# Substitutions in a minibinder against a phage terminase small subunit

The target is a phage terminase small subunit of the P27 family, or possibly one domain of it. The binding site spans helices, strands and loops, mixing hydrophobic and charged side chains.

Target sequence: MVAVGSRGPAPKPTNVRLLHGDRKDRVNVDEPVPADVEIKPPAWLAAAARSVWRQYAPDLQRTGVLTGWDVEAFAILCDAVVRRRAAVKALRVEGEILRVPLLTKSGEYVRLPPSGDPDDELQNGFEGAIIWRRFRNPWLMVLSDADAQIMRWGGRFGMTPSDRAQLSIGKGGGRDPAEDLLS

Starting binder, 68 residues: DDDYEVTVFPDDITEDGLRRLAEYSRIYRDPDDGEWYRMTLTIYEDEDGNIVSQPEATLYPDDDLDDD

In silico complex, binder last:
């Protein structure tokens, strides 16, 4: 944009560039550019989330969206993506209502008192029937939490359609506006 | 925000080789019986990177019978 827009009328747009991680000291000097150094995921990040990291981090680092200061936030986001995927998969198989046996604190089944009914004794023995309860599937908690984390952090890394459009505005100025978006 | 608790485990590998990722817990009141229950879901990653889970439901507050 040196040629385009004539750099604007005011020479101090540093605040405007915070999201791009610009370091003005490095623009004019021969110091190494941090974007050439791979930003690694933290050691705590599990394998599935690390795979998500590897899929997205190179492009985010290249464009200045992911910096060394963002490591923990991006790791949380990758982890949330994995948990969301697992929740969707589990809910598809199990449904939104789950029937679960009740346990004591020590992990034993909670049972009804023995009824004395021979049919019950044939089925459950002398210990009484296991008590079952229906709950909303706990993966719904995971899904809700993961969605909240993605909404909280995803904008910083372009992980929603709206945020990706914002990140690409500086690049897509000459794009055919109707071609792919209207298809 | 929801009324659940979540604990994230940044580096917790069980004796069976499972990586514990997170544990979610919520207390429910069953409208049919009026009792309170704790539902806990623990999420793990196995050695192959598959996500596995263990849901548990317990009475809340805990039964004294567990202290025998």
């Amino acid at each position: 944009m040196v040629a385009v827009g004539s750099r604007g009328p005011a020479p101090k747009p540093t605040n405007v560039r915070l999201l791009h991680g610009d370091r003005k000291d490095r623009v004019n000097v021969d110091e190494p550019v941090p974007a050439d150094v791979e930003i690694k995921p933290p050691a705590w990040l599990a394998a599935a989330a690390r795979s998500v990291w590897r899929q997205y981090a190179p492009d985010l680092q290249r464009t200045g969206v992911l910096t060394g200061w963002d490591v923990e936030a991006f790791a949380i986001l990758c982890d949330a993506v994995v948990r969301r995927r697992a929740a969707v998969k589990a809910l598809r198989v199990e449904g939104e209502i789950l029937r679960v046996p009740l346990l004591t604190k020590s992990g034993e089944y909670v049972r009804l008192p023995p009824s004395g009914d021979p049919d019950d004794e044939l089925q459950n023995g002398f210990e009484g029937a296991i008590i079952w309860r229906r709950f909303r599937n706990p993966w719904l908690m995971v899904l809700s939490d993961a969605d909240a984390q993605i909404m909280r952090w995803g904008g910083r890394f372009g992980m929603t359609p709206s945020d990706r459009a914002q990140l690409s505005i500086g690049k897509g100025g000459g794009r055919d506006p109707a071609e792919d978006l209207l298809s | 925000d929801d009324d659940y608790e979540v604990t994230v485990f940044p580096d917790d590998i069980t004796e069976d080789g499972l990586r514990r990722l997170a544990e979610y817990s919520r207390i429910y009141r069953d409208p049919d019986d009026g009792e309170w229950y704790r539902m806990t879901l623990t999420i793990y990653e196995d050695e192959d990177g598959n996500i596995v889970s263990q849901p548990e439901a317990t009475l809340y507050p805990d039964d004294d019978l567990d202290d025998d």

All structures and outcomes here are computed rather than measured. Each round modifies the best design so far and is compared with it.

## Round 1: Y24L

Problem: What happens when binder Tyr24, in strand 2, becomes leucine?

Solution: Predicted affinity decreases sharply, and Tyr24 stays. The tyrosine hydrogen-bonds to target Arg83 and Asp145 and packs against Met141, Val142 and Asp145. Leucine, shorter and without a hydroxyl, only grazes target Pro138 and Met141. The binder shifts, and its Tyr4 also loses target Asp145.

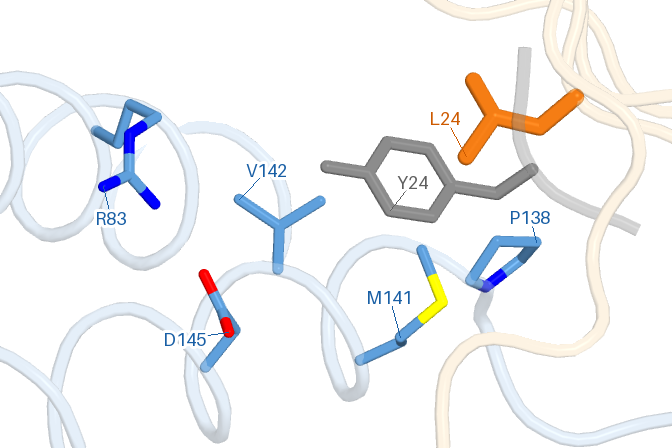
Y24L, with the old side chain gray, the new one orange, and target residues including Arg83, Met141 and Asp145 blue. Only one of the repeated predictions is pictured each time, with dashes for its possible hydrogen bonds; the text goes by what most predictions agree on, which may be fewer bonds.

## Round 2: E45Y

Problem: How does tyrosine fare in place of binder Glu45, in strand 3?

Solution: The predicted effect is strongly negative, so Glu45 remains. Glutamate lies against target Ala46 and Ala47 and hydrogen-bonds to the backbone of Ala47 and Ala48. A carboxylate suits the exposed amides at a helix's start, which a bulky ring probably cannot satisfy. The variant has no reliable placement.

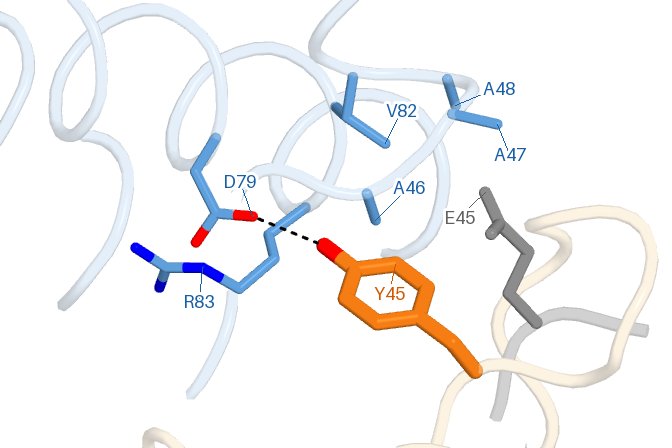
E45Y near target Ala46, Ala47 and Ala48.

## Round 3: P55T

Problem: What follows when binder Pro55, in strand 4, becomes threonine?

Solution: Predicted affinity increases, and P55T is carried forward. Proline touches target Leu98, whereas threonine rests on Pro138, and binder Leu21 gains contact with target Ala46. Threonine favors strands and restores a backbone NH, which may seat this strand better. The gain comes despite binder Tyr24 losing its hydrogen bond to target Asp145.

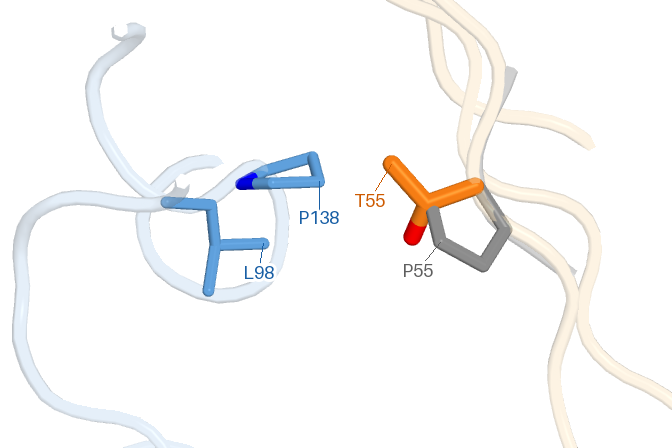
P55T with target Leu98 and Pro138.

## Round 4: P10T

Problem: What does threonine do in place of binder Pro10, in a loop?

Solution: Predicted affinity is about the same, so Pro10 stays. Threonine packs against target Trp44, which proline only brushes. Binder Tyr24 regains its hydrogen bond to target Asp145, but binder Tyr37 loses one to target Arg133, so the changes may cancel.

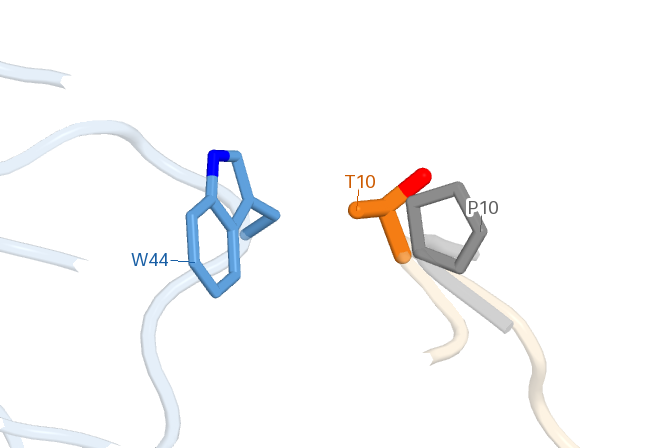
P10T beside target Trp44.

## Round 5: R26N, M39L and T58V

Problem: What happens when binder Arg26 becomes asparagine, Met39 leucine and Thr58 valine, in strands 2, 3 and 4?

Solution: Predicted affinity is higher, and all three substitutions join P55T. Asn26 largely gives up arginine's contact with target Met141. Leu39 keeps methionine's contacts with target Phe135 and Pro138, and Val58 keeps threonine's with Leu103. Binder Tyr24 again hydrogen-bonds to target Asp145, and binder Arg19 no longer sits close to the like-charged target Arg50. Leucine and valine plausibly suit their nonpolar partners, but no single substitution can be credited.

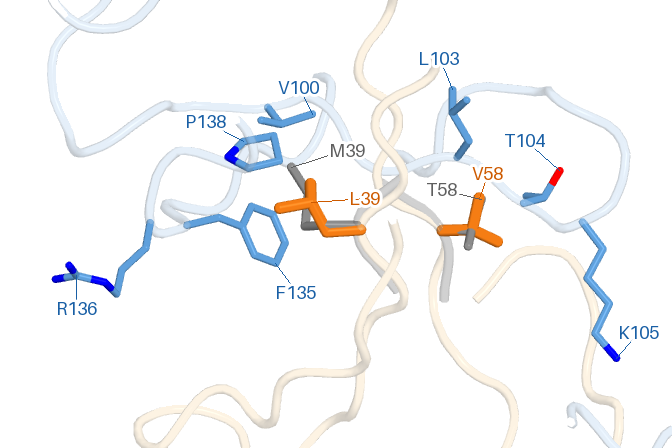
M39L and T58V near target Leu103, Phe135 and Pro138, with the old binder overlaid on the new pose.

## Round 6: P10T

Problem: How does threonine at binder position 10 fare in this updated design?

Solution: The substitution is predicted to be harmless but brings no gain, and is not kept. Both residues lie against target Trp44. Binder Leu39 gains contact with target Val100, while binder Arg19 loses a hydrogen bond to the Trp44 backbone.

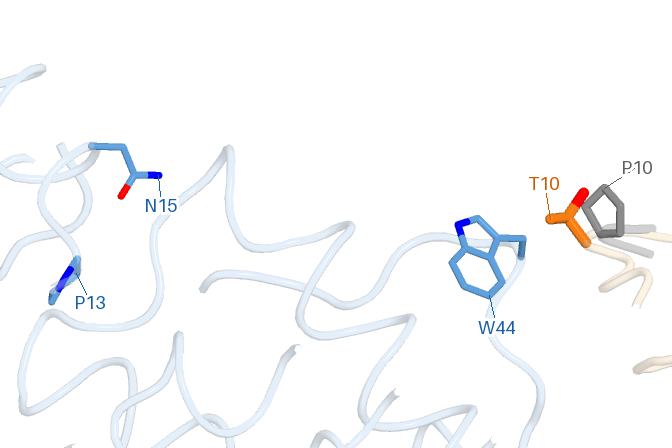
P10T with target Pro13, Asn15 and Trp44.

## Round 7: D1Q, P10T and D62E

Problem: What if binder loop residues Asp1, Pro10 and Asp62 become glutamine, threonine and glutamate?

Solution: The predicted effect is neutral, and none is kept. Positions 1 and 62 make no lasting target contact before or after, and Thr10 preserves the packing on target Trp44, which may explain the tolerance.

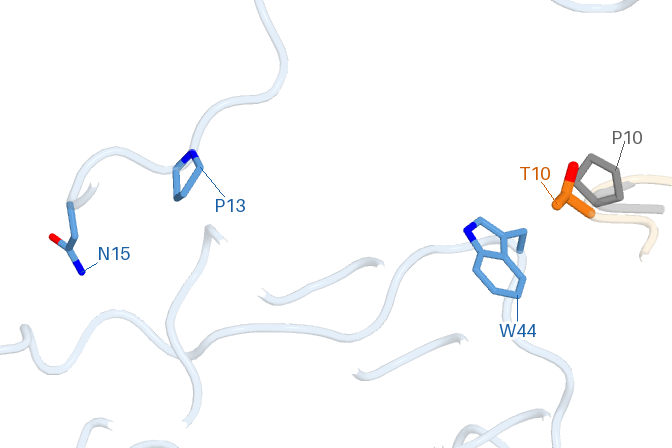
P10T near target Pro13, Asn15 and Trp44.

## Round 8: Y4R

Problem: What is the effect of arginine in place of binder loop residue Tyr4?

Solution: By the model, the variant is far less likely to bind, so Tyr4 stays. Tyrosine packs against target Met141 and Asp145 and hydrogen-bonds to the latter. Arginine could in principle pair with aspartate, yet no dependable pose emerges, suggesting that the ring's packing matters.

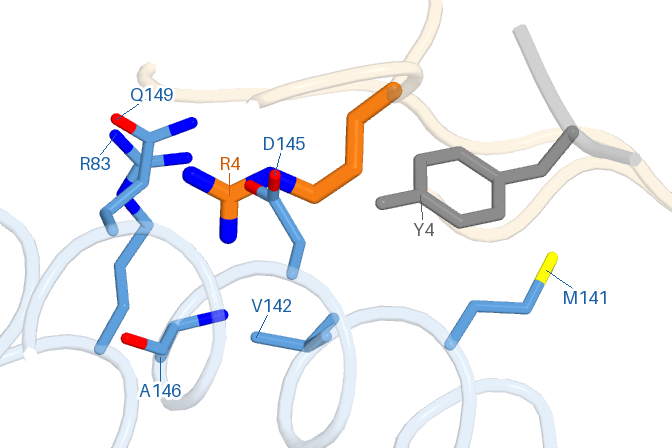
Y4R near target Met141 and Asp145, with the variant overlaid on the earlier pose.

## Round 9: A57F

Problem: What happens when binder Ala57, in strand 4, becomes phenylalanine?

Solution: Predicted affinity is much lower, and Ala57 is retained. Alanine nestles against target Val100 and Phe135 while its backbone hydrogen-bonds to that of Leu103. Phenylalanine keeps only the Phe135 contact, and the binder shifts. The ring is probably too large to let the backbones meet.

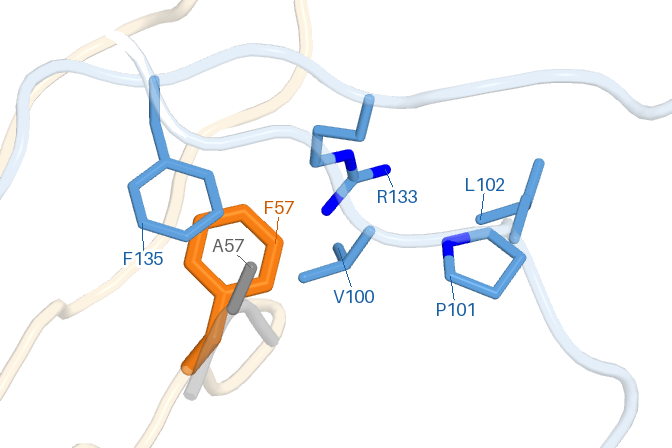
A57F with target Val100, Leu102 and Phe135.

## Round 10: S25V

Problem: How does valine fare in place of binder Ser25, in strand 2?

Solution: This substitution is predicted to be very harmful and is dropped. Serine only skims target Met141, yet the valine variant cannot be placed reliably. That faint contact does not explain the loss.

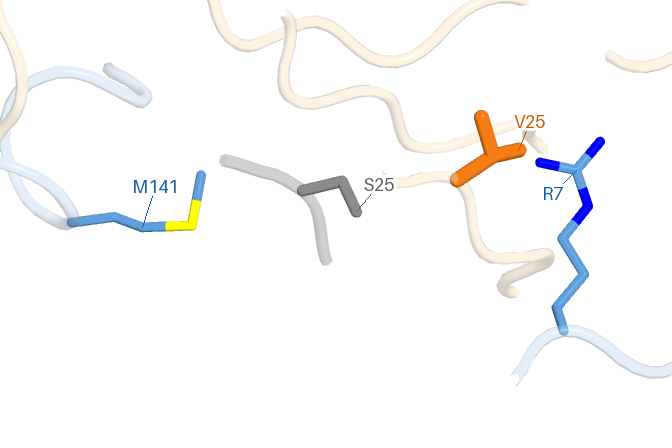
S25V near target Arg7 and Met141, with the variant overlaid on the earlier pose.

## Round 11: Y24R

Problem: What follows when binder Tyr24 becomes arginine?

Solution: Predicted affinity decreases steeply, with no trustworthy pose, so Tyr24 stays. Arginine can donate hydrogen bonds, but it would bring positive charge near target Arg83. Together with Y24L, this suggests that the position needs both a ring against target Met141 and Val142 and an uncharged polar tip.

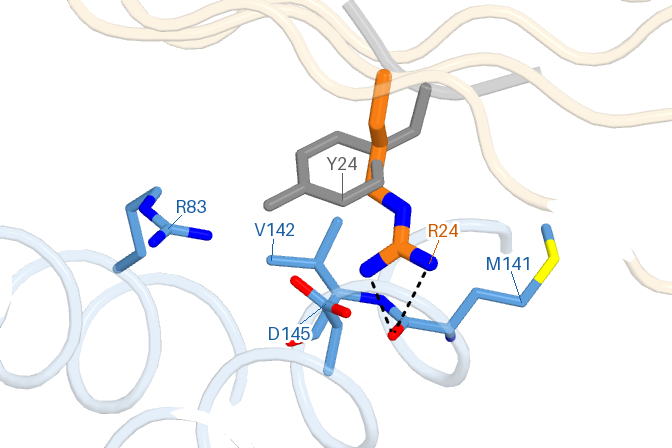
Y24R with target Arg83, Met141, Val142 and Asp145.

## Round 12: E5S

Problem: What does serine do in place of binder Glu5, in strand 1?

Solution: The predicted effect is strongly negative, and Glu5 remains. Glutamate has no persistent target contact, yet the variant lacks a reliable pose. The contacts offer no explanation.

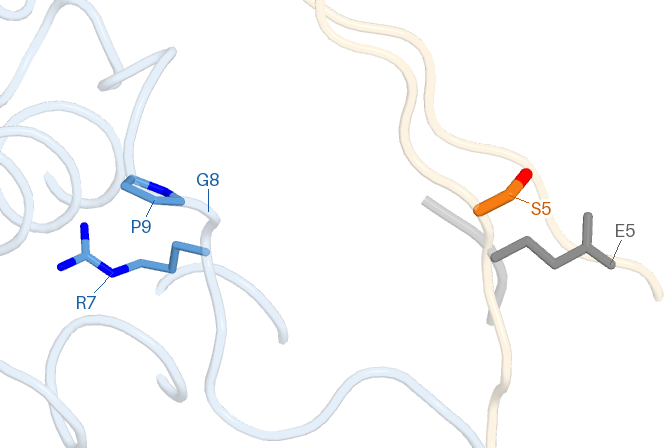
E5S near target Arg7, Gly8 and Pro9.

## Round 13: D30E

Problem: What happens when binder Asp30, in strand 2, becomes glutamate?

Solution: The variant is much less likely to bind, by the model, so Asp30 stays. Aspartate packs against target Arg133 and forms a salt bridge with it. Glutamate keeps the charge but yields no dependable pose. Its extra methylene may misplace the carboxylate or disturb the adjoining binder loop.

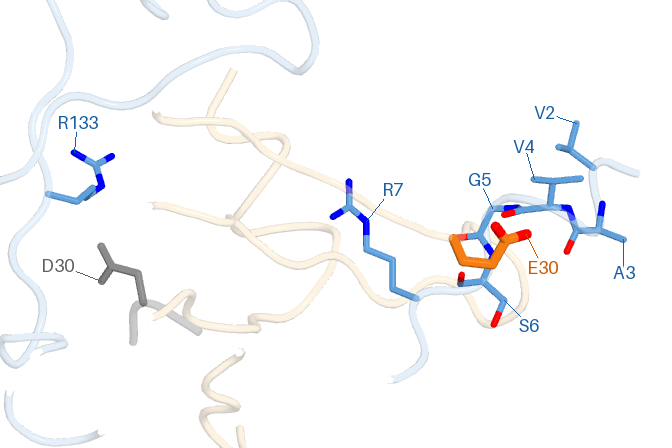
D30E near target Arg7 and Arg133, with the variant overlaid on the earlier pose.

## Round 14: E5G, A22V and R38P

Problem: What if binder Glu5 becomes glycine, Ala22 valine and Arg38 proline, in strands 1, 2 and 3?

Solution: Predicted affinity is far lower, the placement is uncertain, and all three are discarded. Ala22 only grazes target Arg83, and the other two have no lasting target contact. Glycine and proline often destabilize strands, so the fold may suffer, but no substitution can be singled out.

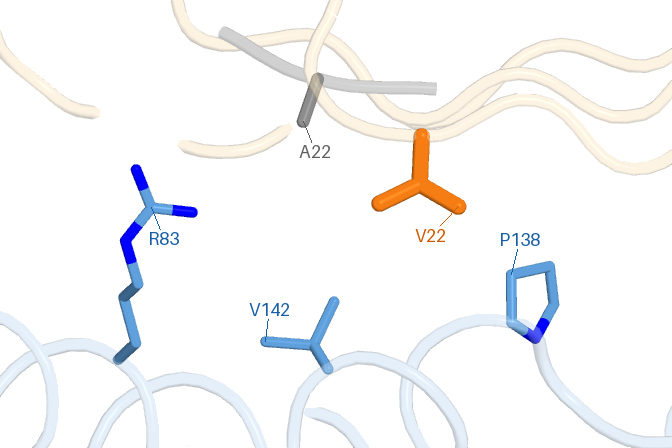
A22V near target Arg83, Pro138 and Val142.

## Round 15: I43Q

Problem: How does glutamine fare in place of binder Ile43, in strand 3?

Solution: It is predicted to be very harmful, and Ile43 stays. Isoleucine packs against target Trp139 and Val142, while glutamine keeps only Trp139. Binder Tyr24 also loses its hydrogen bond to target Asp145, and binder Tyr37 its contact with target Phe135. A polar amide probably suits this hydrophobic patch poorly.

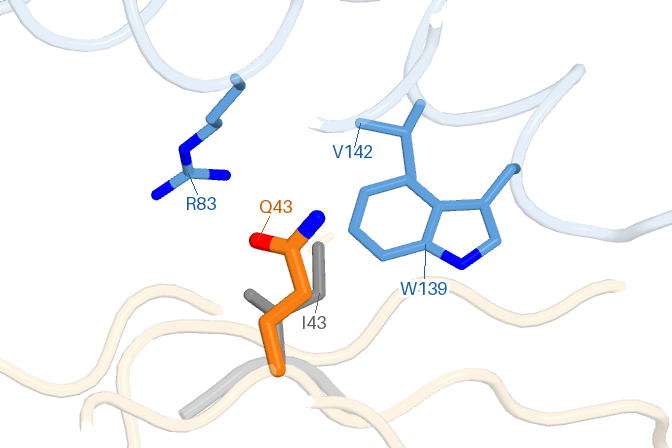
I43Q with target Arg83, Trp139 and Val142.

## The best design and what the target favors

The best design comes from round 5 and carries R26N, M39L, P55T and T58V. Its predicted affinity is far higher than that of the starting binder, and its interface is modelled with confidence.

Final sequence: DDDYEVTVFPDDITEDGLRRLAEYSNIYRDPDDGEWYRLTLTIYEDEDGNIVSQTEAVLYPDDDLDDD

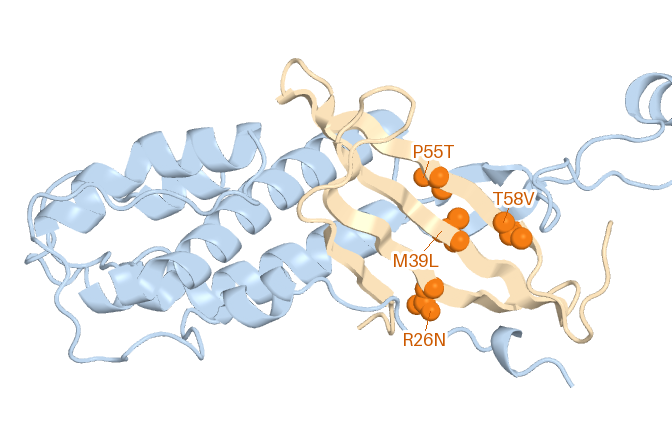
The whole final complex, with the target pale blue, the binder pale orange and side chains that differ from the start as orange spheres.

The predictions favor tyrosines at binder positions 4 and 24, combining ring packing on target Met141 with hydrogen bonds to Asp145 and, from position 24, Arg83. They favor hydrophobic side chains at 39, 41 and 43 over target Phe135, Pro138, Trp139 and Val142, though only position 43 is tested alone. Strand 4 does best with threonine at 55 and a small alanine at 57, whose backbone pairs with target Leu103. Among the acids, Glu45 suits the backbone of target Ala47 and Ala48, and Asp30 suits target Arg133. Binder position 10 accepts proline or threonine.

The predictions argue against arginine at binder position 4 or 24, leucine at 24, large rings at 45 or 57, a polar amide at 43 and a longer acid at 30. They also favor keeping binder Glu5 and Ser25, even though these make little or no contact with the target.